# Antibody mutations against a 2Fe-2S ferredoxin-type protein

The target is a 2Fe-2S ferredoxin-type domain-containing protein from Pseudobdellovibrionaceae.

Target sequence: MVSSKRLQIKGFFSALEITAGDNLLDTLNANNVGIYQSCGANGSCTTCRVFILKGLENCSPRTEIEAERADERGFEDNERLACQTQVFGDIEIEIVNLEIE

Starting antibody Fv, numbered sequentially along each chain: VH: QVQLQQPGAELVKPGASVKLSCKASGYLDDTDYIHWVKQRPGRGLEWIGRIYVSSRLIKYNEKFKSKATLTVDKPSSTAYMQLSSLTSEDSAVYYCARERFGIGTSEYYWGQGTTLTVSS VL: QAVVTQESALTTSPGETVTLTCRSSTGALITRYAVNWVQEKPDHLFTGLIGGTTYRIPGVPARFSGSLIGDKAALTITGAQTEDEAIYFCALDTPLRMVFGGGTKLTVL

Predicted structure:
Amino acid sequence: MVSSKRLQIKGFFSALEITAGDNLLDTLNANNVGIYQSCGANGSCTTCRVFILKGLENCSPRTEIEAERADERGFEDNERLACQTQVFGDIEIEIVNLEIE
Amino acid sequence: QVQLQQPGAELVKPGASVKLSCKASGYLDDTDYIHWVKQRPGRGLEWIGRIYVSSRLIKYNEKFKSKATLTVDKPSSTAYMQLSSLTSEDSAVYYCARERFGIGTSEYYWGQGTTLTVSS
Amino acid sequence: QAVVTQESALTTSPGETVTLTCRSSTGALITRYAVNWVQEKPDHLFTGLIGGTTYRIPGVPARFSGSLIGDKAALTITGAQTEDEAIYFCALDTPLRMVFGGGTKLTVL
């Protein structure tokens, strides 16, 4: 449909491919990144937190539940819940909670 | 051209704590990371940890998690590492390094190191 | 955990091409994560050369290049100079930690 976009993760060599409008958490899971998601991707927890290092303007606005979490926890402007974020352009992120080998 | 400035030497007594500084000559950007690295003669380099300047998110080498504490003061463009409960094993040269992260364009700029001597 | 391995020493001559390698105990880590290269010269002078496995940092001479060769990261010096005699470290940069190799002492005779 539209051309693929680039998702770069701090510490990864290659950017991952993401299609405009895709959910960020779903993309990370499909690429076996190992991001934590203790609440089943519904926004009720903050374990899927990421920082958008570049390309925040390419992310969907916070959902209502994400905005509530952000206000409660004092999130930075670029601190997002991956499960509540759609991506429409190139982005660079750091994952807060993840498991790697 | 960004330069990191570190004190050349520190002399401290066993059991004390020390706070090592790393001052950027330019302005620390929100996308910057500051790394800390330990070097002892003949022992290569050991990564201690890094701090993300924007959020203060820290990742530590587990070996140093109870030894080192990383902080950043953005207004003064200075990163700090505090080392606690010093022993002779902590005598080393300690470097800071600024990482400017980007898609495939990460850049690393090293300070000249602080020689820490822990001696009675 | 991951161990990063480099040649302990290499010898070359001015004008020759030399390649230093960097591998991990689990080979896939080198291709999945980023590798950077740093040069140490006498008096603890550290200069970053390569970031993101292949990106030559601004100001680094064009004779230095970073690449992947199979399951190893490589630093190639095309036309080595006498001033390139130094110790070269690679570091495996992952989302959780950075792991340095043991360093390669390059002698240019």

All structures and outcomes here are a model's predictions, unverified by experiment.

## CDR-L1 and the surroundings of target Lys10

With the starting design as the reference, what does light Thr31 to Lys do?

Result: The mutation is predicted to be harmless, and the reference stays. Both side chains only graze target Phe13, so the added charge probably has little to act on.

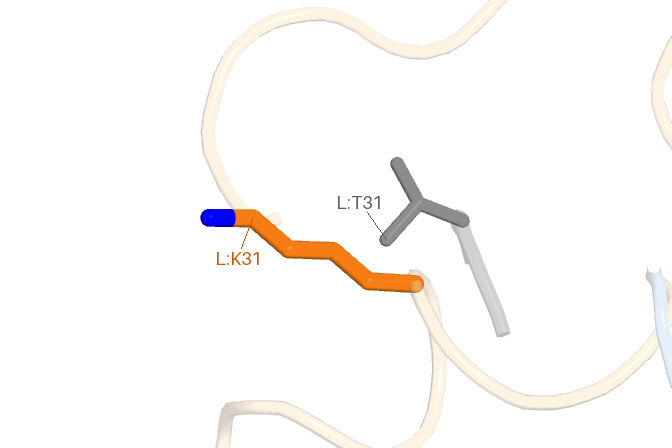
Light Thr31 to Lys, with no target residue near enough to draw; close-ups show old side chains in gray, new ones in orange and target residues in blue. Here and below, any dashes link polar atoms that lie close in one sampled model; only those that persist from model to model count as bonds in the text.

How do heavy Tyr33 to Trp and light Thr94 to Gln fare together?

Result: The mutant underperforms in silico. In the reference, heavy Tyr33 lies against target Lys10 and hydrogen-bonds to target Glu94, while light Thr94 touches target Ile100. Trp lacks tyrosine's hydroxyl, which may matter, but the mutant cannot be placed reliably and either mutation could be responsible.

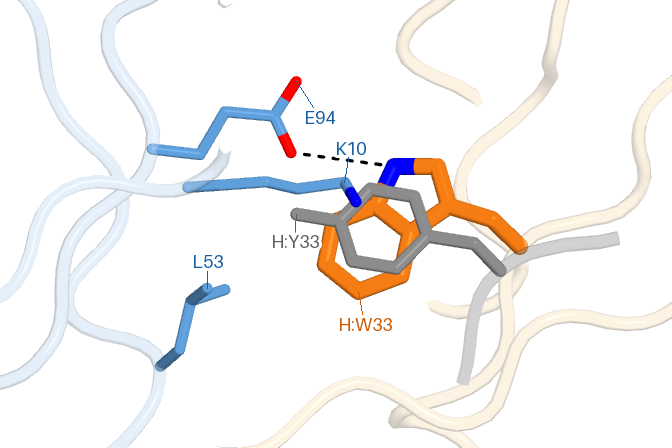
Heavy Tyr33 to Trp, with target Lys10, Leu53 and Glu94.

What about heavy Glu99 to Leu with light Thr94 to Gly?

Result: This pair is a predicted loss. Leu cannot form heavy Glu99's salt bridge to target Lys10, and Gly has no side chain to rest on target Ile100. Both are plausible costs, though the mutant's pose is uncertain.

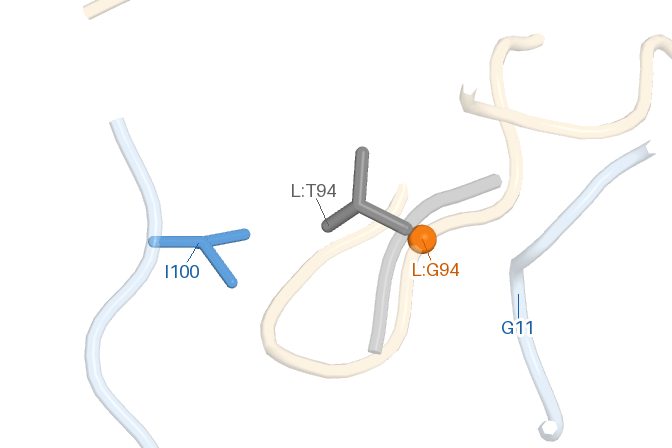
Light Thr94 to Gly, laid onto the earlier design's pose, with target Gly11 and Ile100.

What follows from heavy Ser54 to Trp plus light Arg32 to Gly?

Result: The mutant is predicted to bind worse, with no dependable pose. Heavy Ser54 only brushes target Asn78. Light Arg32 leans on target Phe12 and hydrogen-bonds to the backbone of target Asn32, and its own backbone pairs with that of target Phe13. Gly may loosen this anchor, although the bulky Trp could also contribute.

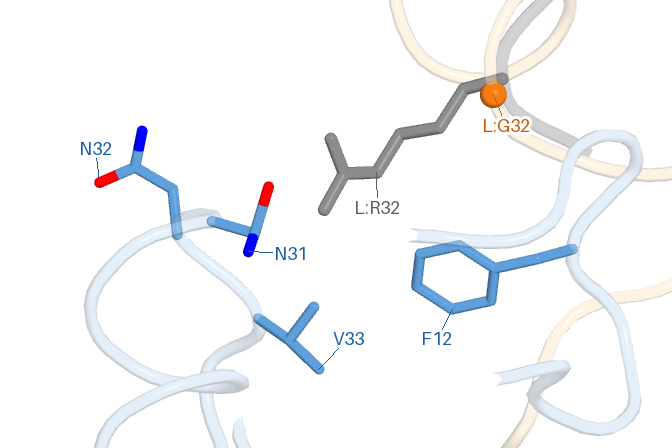
Light Arg32 to Gly, with target Phe12, Asn31, Asn32 and Val33.

## CDR-H2, CDR-L3 and neighboring loops

How does heavy Ser55 to Val compare with the reference?

Result: It comes out ahead in the prediction and becomes the reference. Local contacts do not explain this, since Ser touches target Phe51 and Val has no lasting partner. Farther away, light Thr94 and Leu96 leave target Ile100, while target Glu101 gains a hydrogen bond from light Thr94 and a salt bridge from light Arg97, which may help.

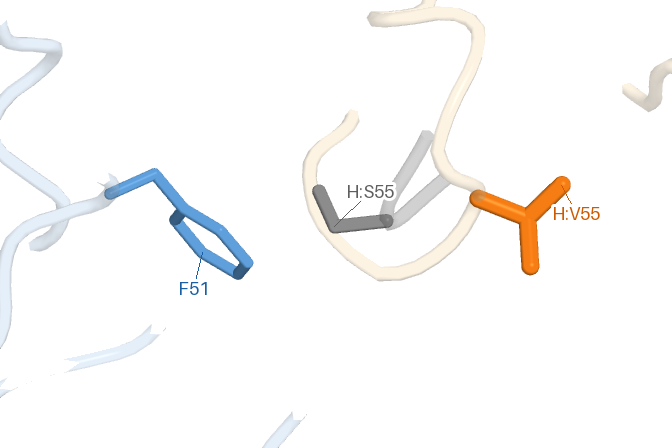
Heavy Ser55 to Val, with target Phe51.

What happens with light Arg32 to Phe and light Pro95 to Tyr?

Result: The prediction is a large loss, and the pose is unreliable. Phe cannot make arginine's side-chain hydrogen bonds, and Tyr may be too big for the spot where light Pro95 nestles against target Phe12 and Leu98. Their effects cannot be separated.

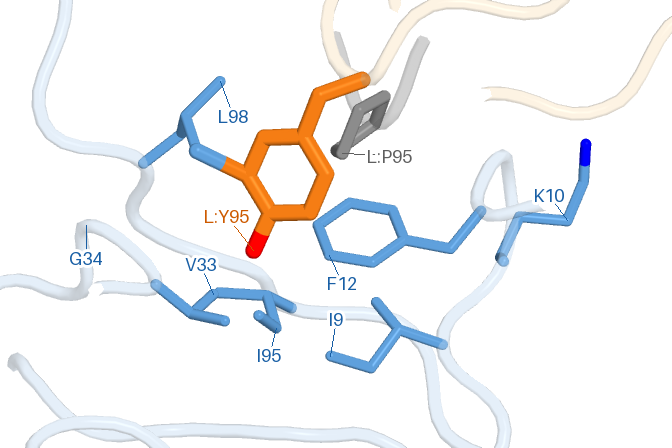
Light Pro95 to Tyr, with target residues including Lys10, Phe12 and Leu98.

What is the effect of heavy Glu99 to Trp with heavy Gly102 to Asp?

Result: The pair is predicted to be very harmful. Trp gives up the salt bridge to target Lys10, and Asp adds negative charge where Gly skims target Glu92. Lost attraction and new repulsion are both possible, but there is no trustworthy pose to check.

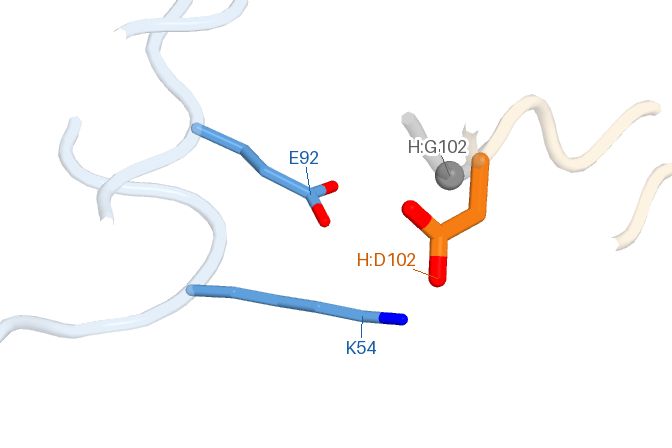
Heavy Gly102 to Asp, laid onto the earlier design's pose, with target Lys54 and Glu92.

Where do light Gly52 to Asp and light Pro95 to Leu leave the design?

Result: The mutant comes out behind in the prediction. Asp, like Gly, hardly reaches target Phe13, and Leu keeps proline's contacts with target Phe12 and Leu98. However, light Thr94 and Arg97 lose target Glu101. Proline's rigidity may help shape this loop, though the Asp is not ruled out.

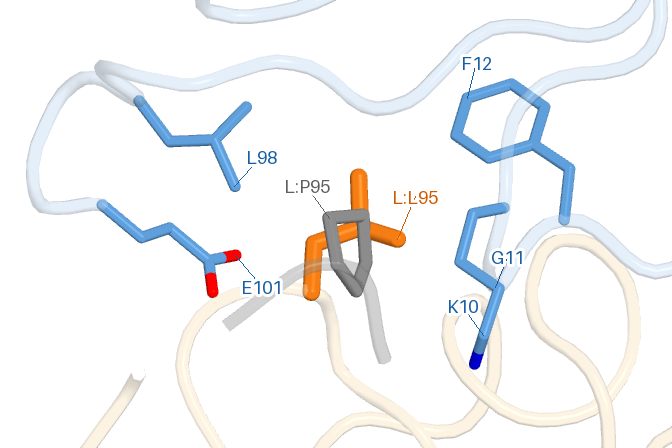
Light Pro95 to Leu, with target residues including Phe12, Leu98 and Glu101.

How does the combination of heavy Gly102 to Lys and light Arg97 to Lys perform?

Result: It underperforms in silico. Heavy Lys102 forms no stable pair with target Glu92. Light Lys97 fails to keep arginine's salt bridge to target Glu101, which light Thr94 also releases. Arginine's broader charged group may suit that site better, but neither mutation is tested alone.

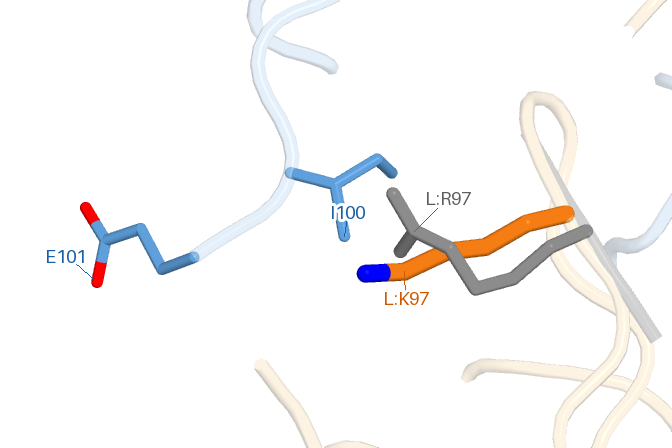
Light Arg97 to Lys, with target Ile100 and Glu101.

What does heavy Leu57 to Ile change?

Result: It is predicted to be helpful, and this mutant is now the reference. Both isomers sit against target Phe51 and Glu94, so the contacts offer no clear explanation. Isoleucine's branching near the backbone might fit the surface better or steady the loop.

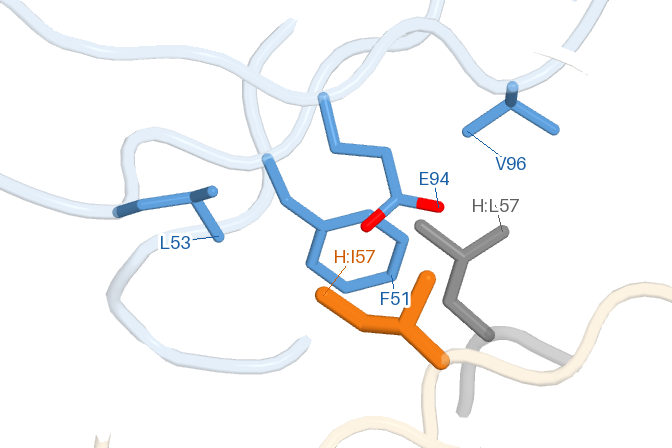
Heavy Leu57 to Ile, with target Phe51, Leu53, Glu94 and Val96.

## CDR-H3 and the light-chain loops

What is the outcome of light Asp93 to His?

Result: The mutant is predicted to bind far worse. Asp forms a salt bridge with target Lys10 and touches target Gly11, whereas the mostly neutral His simply rests against the lysine. Heavy Tyr33 and Ile57 also lose their packing against target Glu94. This single mutation suggests that negative charge matters here.

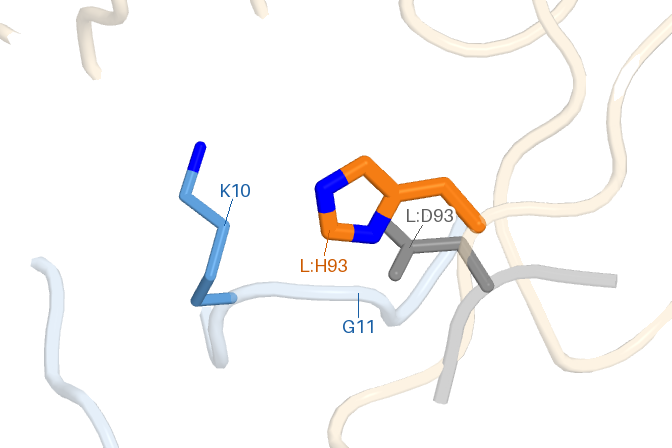
Light Asp93 to His, with target Lys10 and Gly11.

How do heavy Ile103 to Ser and light Asp93 to Glu do as a pair?

Result: The mutant outperforms the reference in silico and replaces it. Light Glu93 keeps the salt bridge to target Lys10, perhaps with a more comfortable reach. Heavy position 103 trades packing against target Gln8 and Ser14 for a backbone hydrogen bond to target Glu92. Neither mutation can be credited alone.

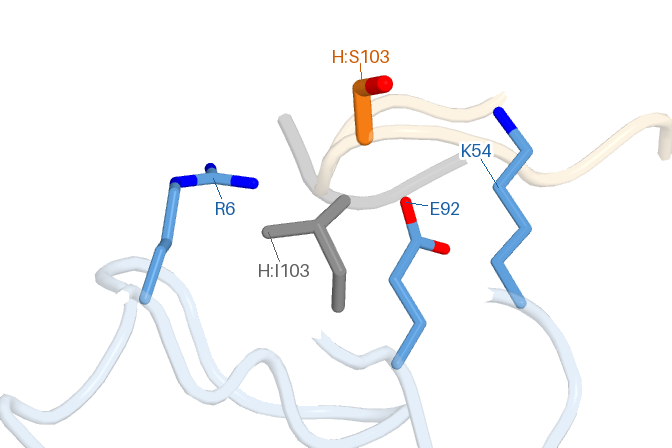
Heavy Ile103 to Ser, with the old binder laid onto the new pose, beside target Arg6, Lys54 and Glu92.

What comes of heavy Gly104 to Asp together with light Ala34 to Ser?

Result: The prediction is essentially unchanged, so the reference stands. Gly only grazes target Gln8 and Glu92, while Asp forms a salt bridge with target Arg6. Light Ser34 preserves alanine's backbone hydrogen bond to target Gly11, an interaction that needs no particular side chain.

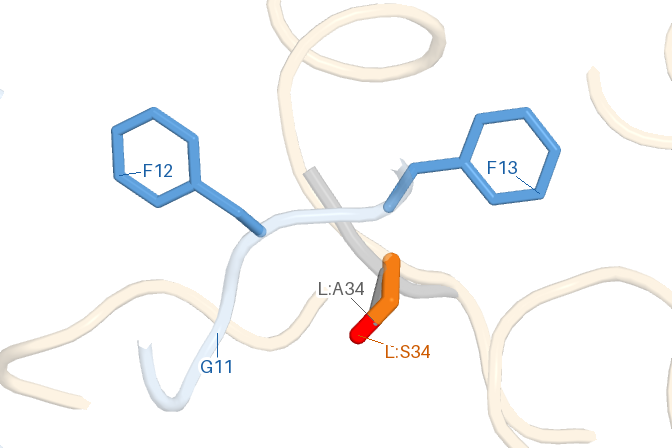
Light Ala34 to Ser, with target Gly11, Phe12 and Phe13.

And heavy Gly104 to Asp by itself?

Result: It is predicted to be harmless but no better, and is not kept. The salt bridge to target Arg6 appears again, its benefit perhaps offset by the cost of shedding water. The similar outcome implies that light Ala34 to Ser also matters little.

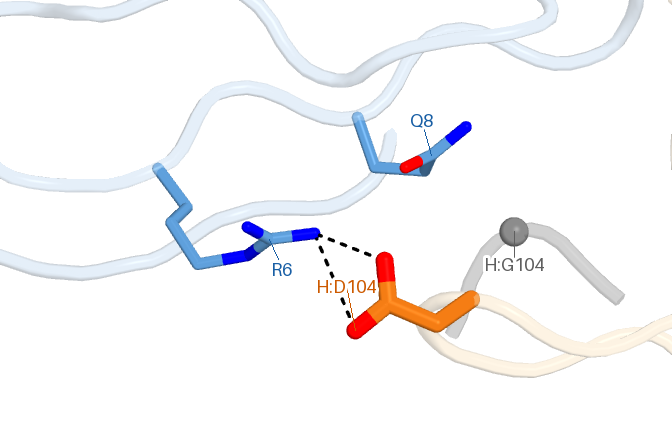
Heavy Gly104 to Asp, with target Arg6 and Gln8.

What happens when heavy Arg100 to Ile accompanies heavy Ser103 to Ile?

Result: The pair is a predicted gain and becomes the reference. Heavy Ile103 replaces a backbone hydrogen bond with packing across target Arg6, Gln8, Asp90 and Glu92. Heavy position 100 has no persistent contact before or after, yet heavy Asp32 now forms a salt bridge with target Lys54, and heavy Tyr52 hydrogen-bonds to the backbone of target Leu53. Removing a positive charge may help indirectly, but the credit cannot be divided.

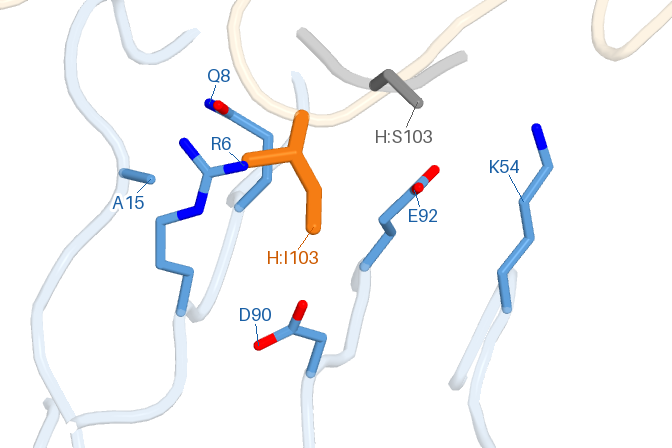
Heavy Ser103 to Ile, with target residues including Arg6, Gln8, Asp90 and Glu92.

How does heavy Ile103 to Thr fare alongside light Leu29 to Ile?

Result: The pair is predicted to be harmful. The smaller Thr only brushes target Arg6, Gln8 and Glu92. Light position 29 loses its faint contact with target Glu101, and light Tyr33 lets go of target Gly11 and Glu101. Either site may be responsible, especially as Ser at heavy 103 is part of an earlier gain.

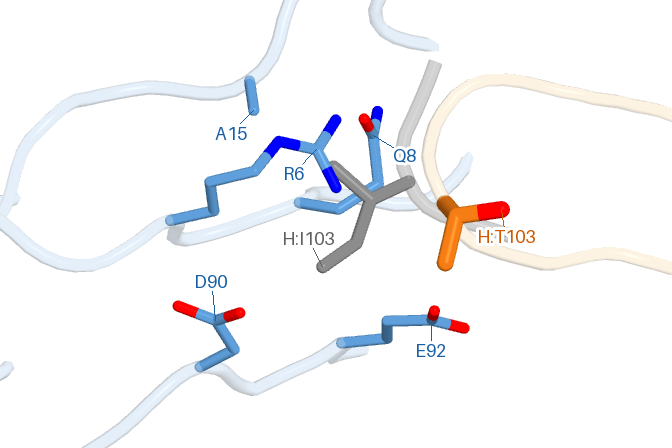
Heavy Ile103 to Thr, with target residues including Arg6, Gln8 and Glu92.

What do heavy Phe101 to Leu and light Pro95 to Tyr do together?

Result: The mutant comes out far behind in the prediction. Heavy Leu101 still meets target Lys10 and Leu53, but lacks phenylalanine's contact with target Gln8 and backbone hydrogen bond to target Lys54. Light Tyr95 keeps target Leu98 but exchanges target Gly11 and Phe12 for target Ile100. Poorer fit at either site could explain the loss.

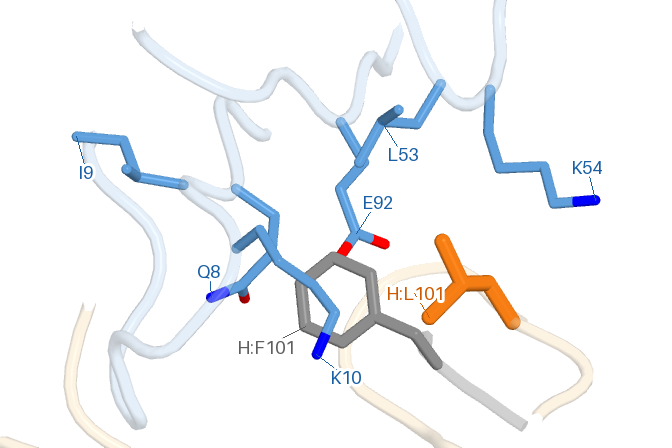
Heavy Phe101 to Leu, with target residues including Gln8, Lys10, Leu53 and Lys54.

## What the target wants from a binder

The best design carries heavy Ser55 to Val, Leu57 to Ile and Arg100 to Ile, plus light Asp93 to Glu, with heavy 103 back at its original Ile. It far outperforms the starting design in silico, and its interface is modelled with confidence.

Its sequence: VH: QVQLQQPGAELVKPGASVKLSCKASGYLDDTDYIHWVKQRPGRGLEWIGRIYVSVRIIKYNEKFKSKATLTVDKPSSTAYMQLSSLTSEDSAVYYCAREIFGIGTSEYYWGQGTTLTVSS VL: QAVVTQESALTTSPGETVTLTCRSSTGALITRYAVNWVQEKPDHLFTGLIGGTTYRIPGVPARFSGSLIGDKAALTITGAQTEDEAIYFCALETPLRMVFGGGTKLTVL

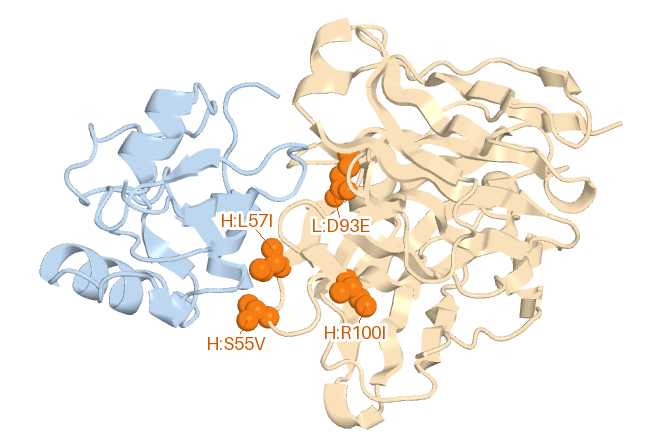
The whole final complex, with the target pale blue, the binder pale orange and side chains that differ from the start as orange spheres.

The predictions favor acidic side chains at light 93 and heavy 99, both paired with target Lys10, with the clearest evidence at light 93. Nearby, target Glu94 takes a hydrogen bond from heavy Tyr33 and salt bridges from heavy Arg50 and Lys59.

They favor branched hydrophobic residues at heavy 55 and 57, which end up against target Glu76 and Phe51 respectively. Less certainly, they favor Ile at heavy 100, an aromatic ring at heavy 101 against target Lys10 and Leu53, and Ile at heavy 103 across the target's strands, although Ser can serve there.

In the light chain, the favored arrangement has Arg32 and Pro95 against target Phe12, backbone hydrogen bonds to target Gly11 and Phe13, and Thr94 and Arg97 holding target Glu101.

The predictions argue against removing the charges around target Lys10. From paired mutations only, they also discourage replacing light Arg32 or Pro95, or putting charge at heavy 102. Extra charge at light 31 or heavy 104 brings no predicted benefit, even where it makes a new salt bridge.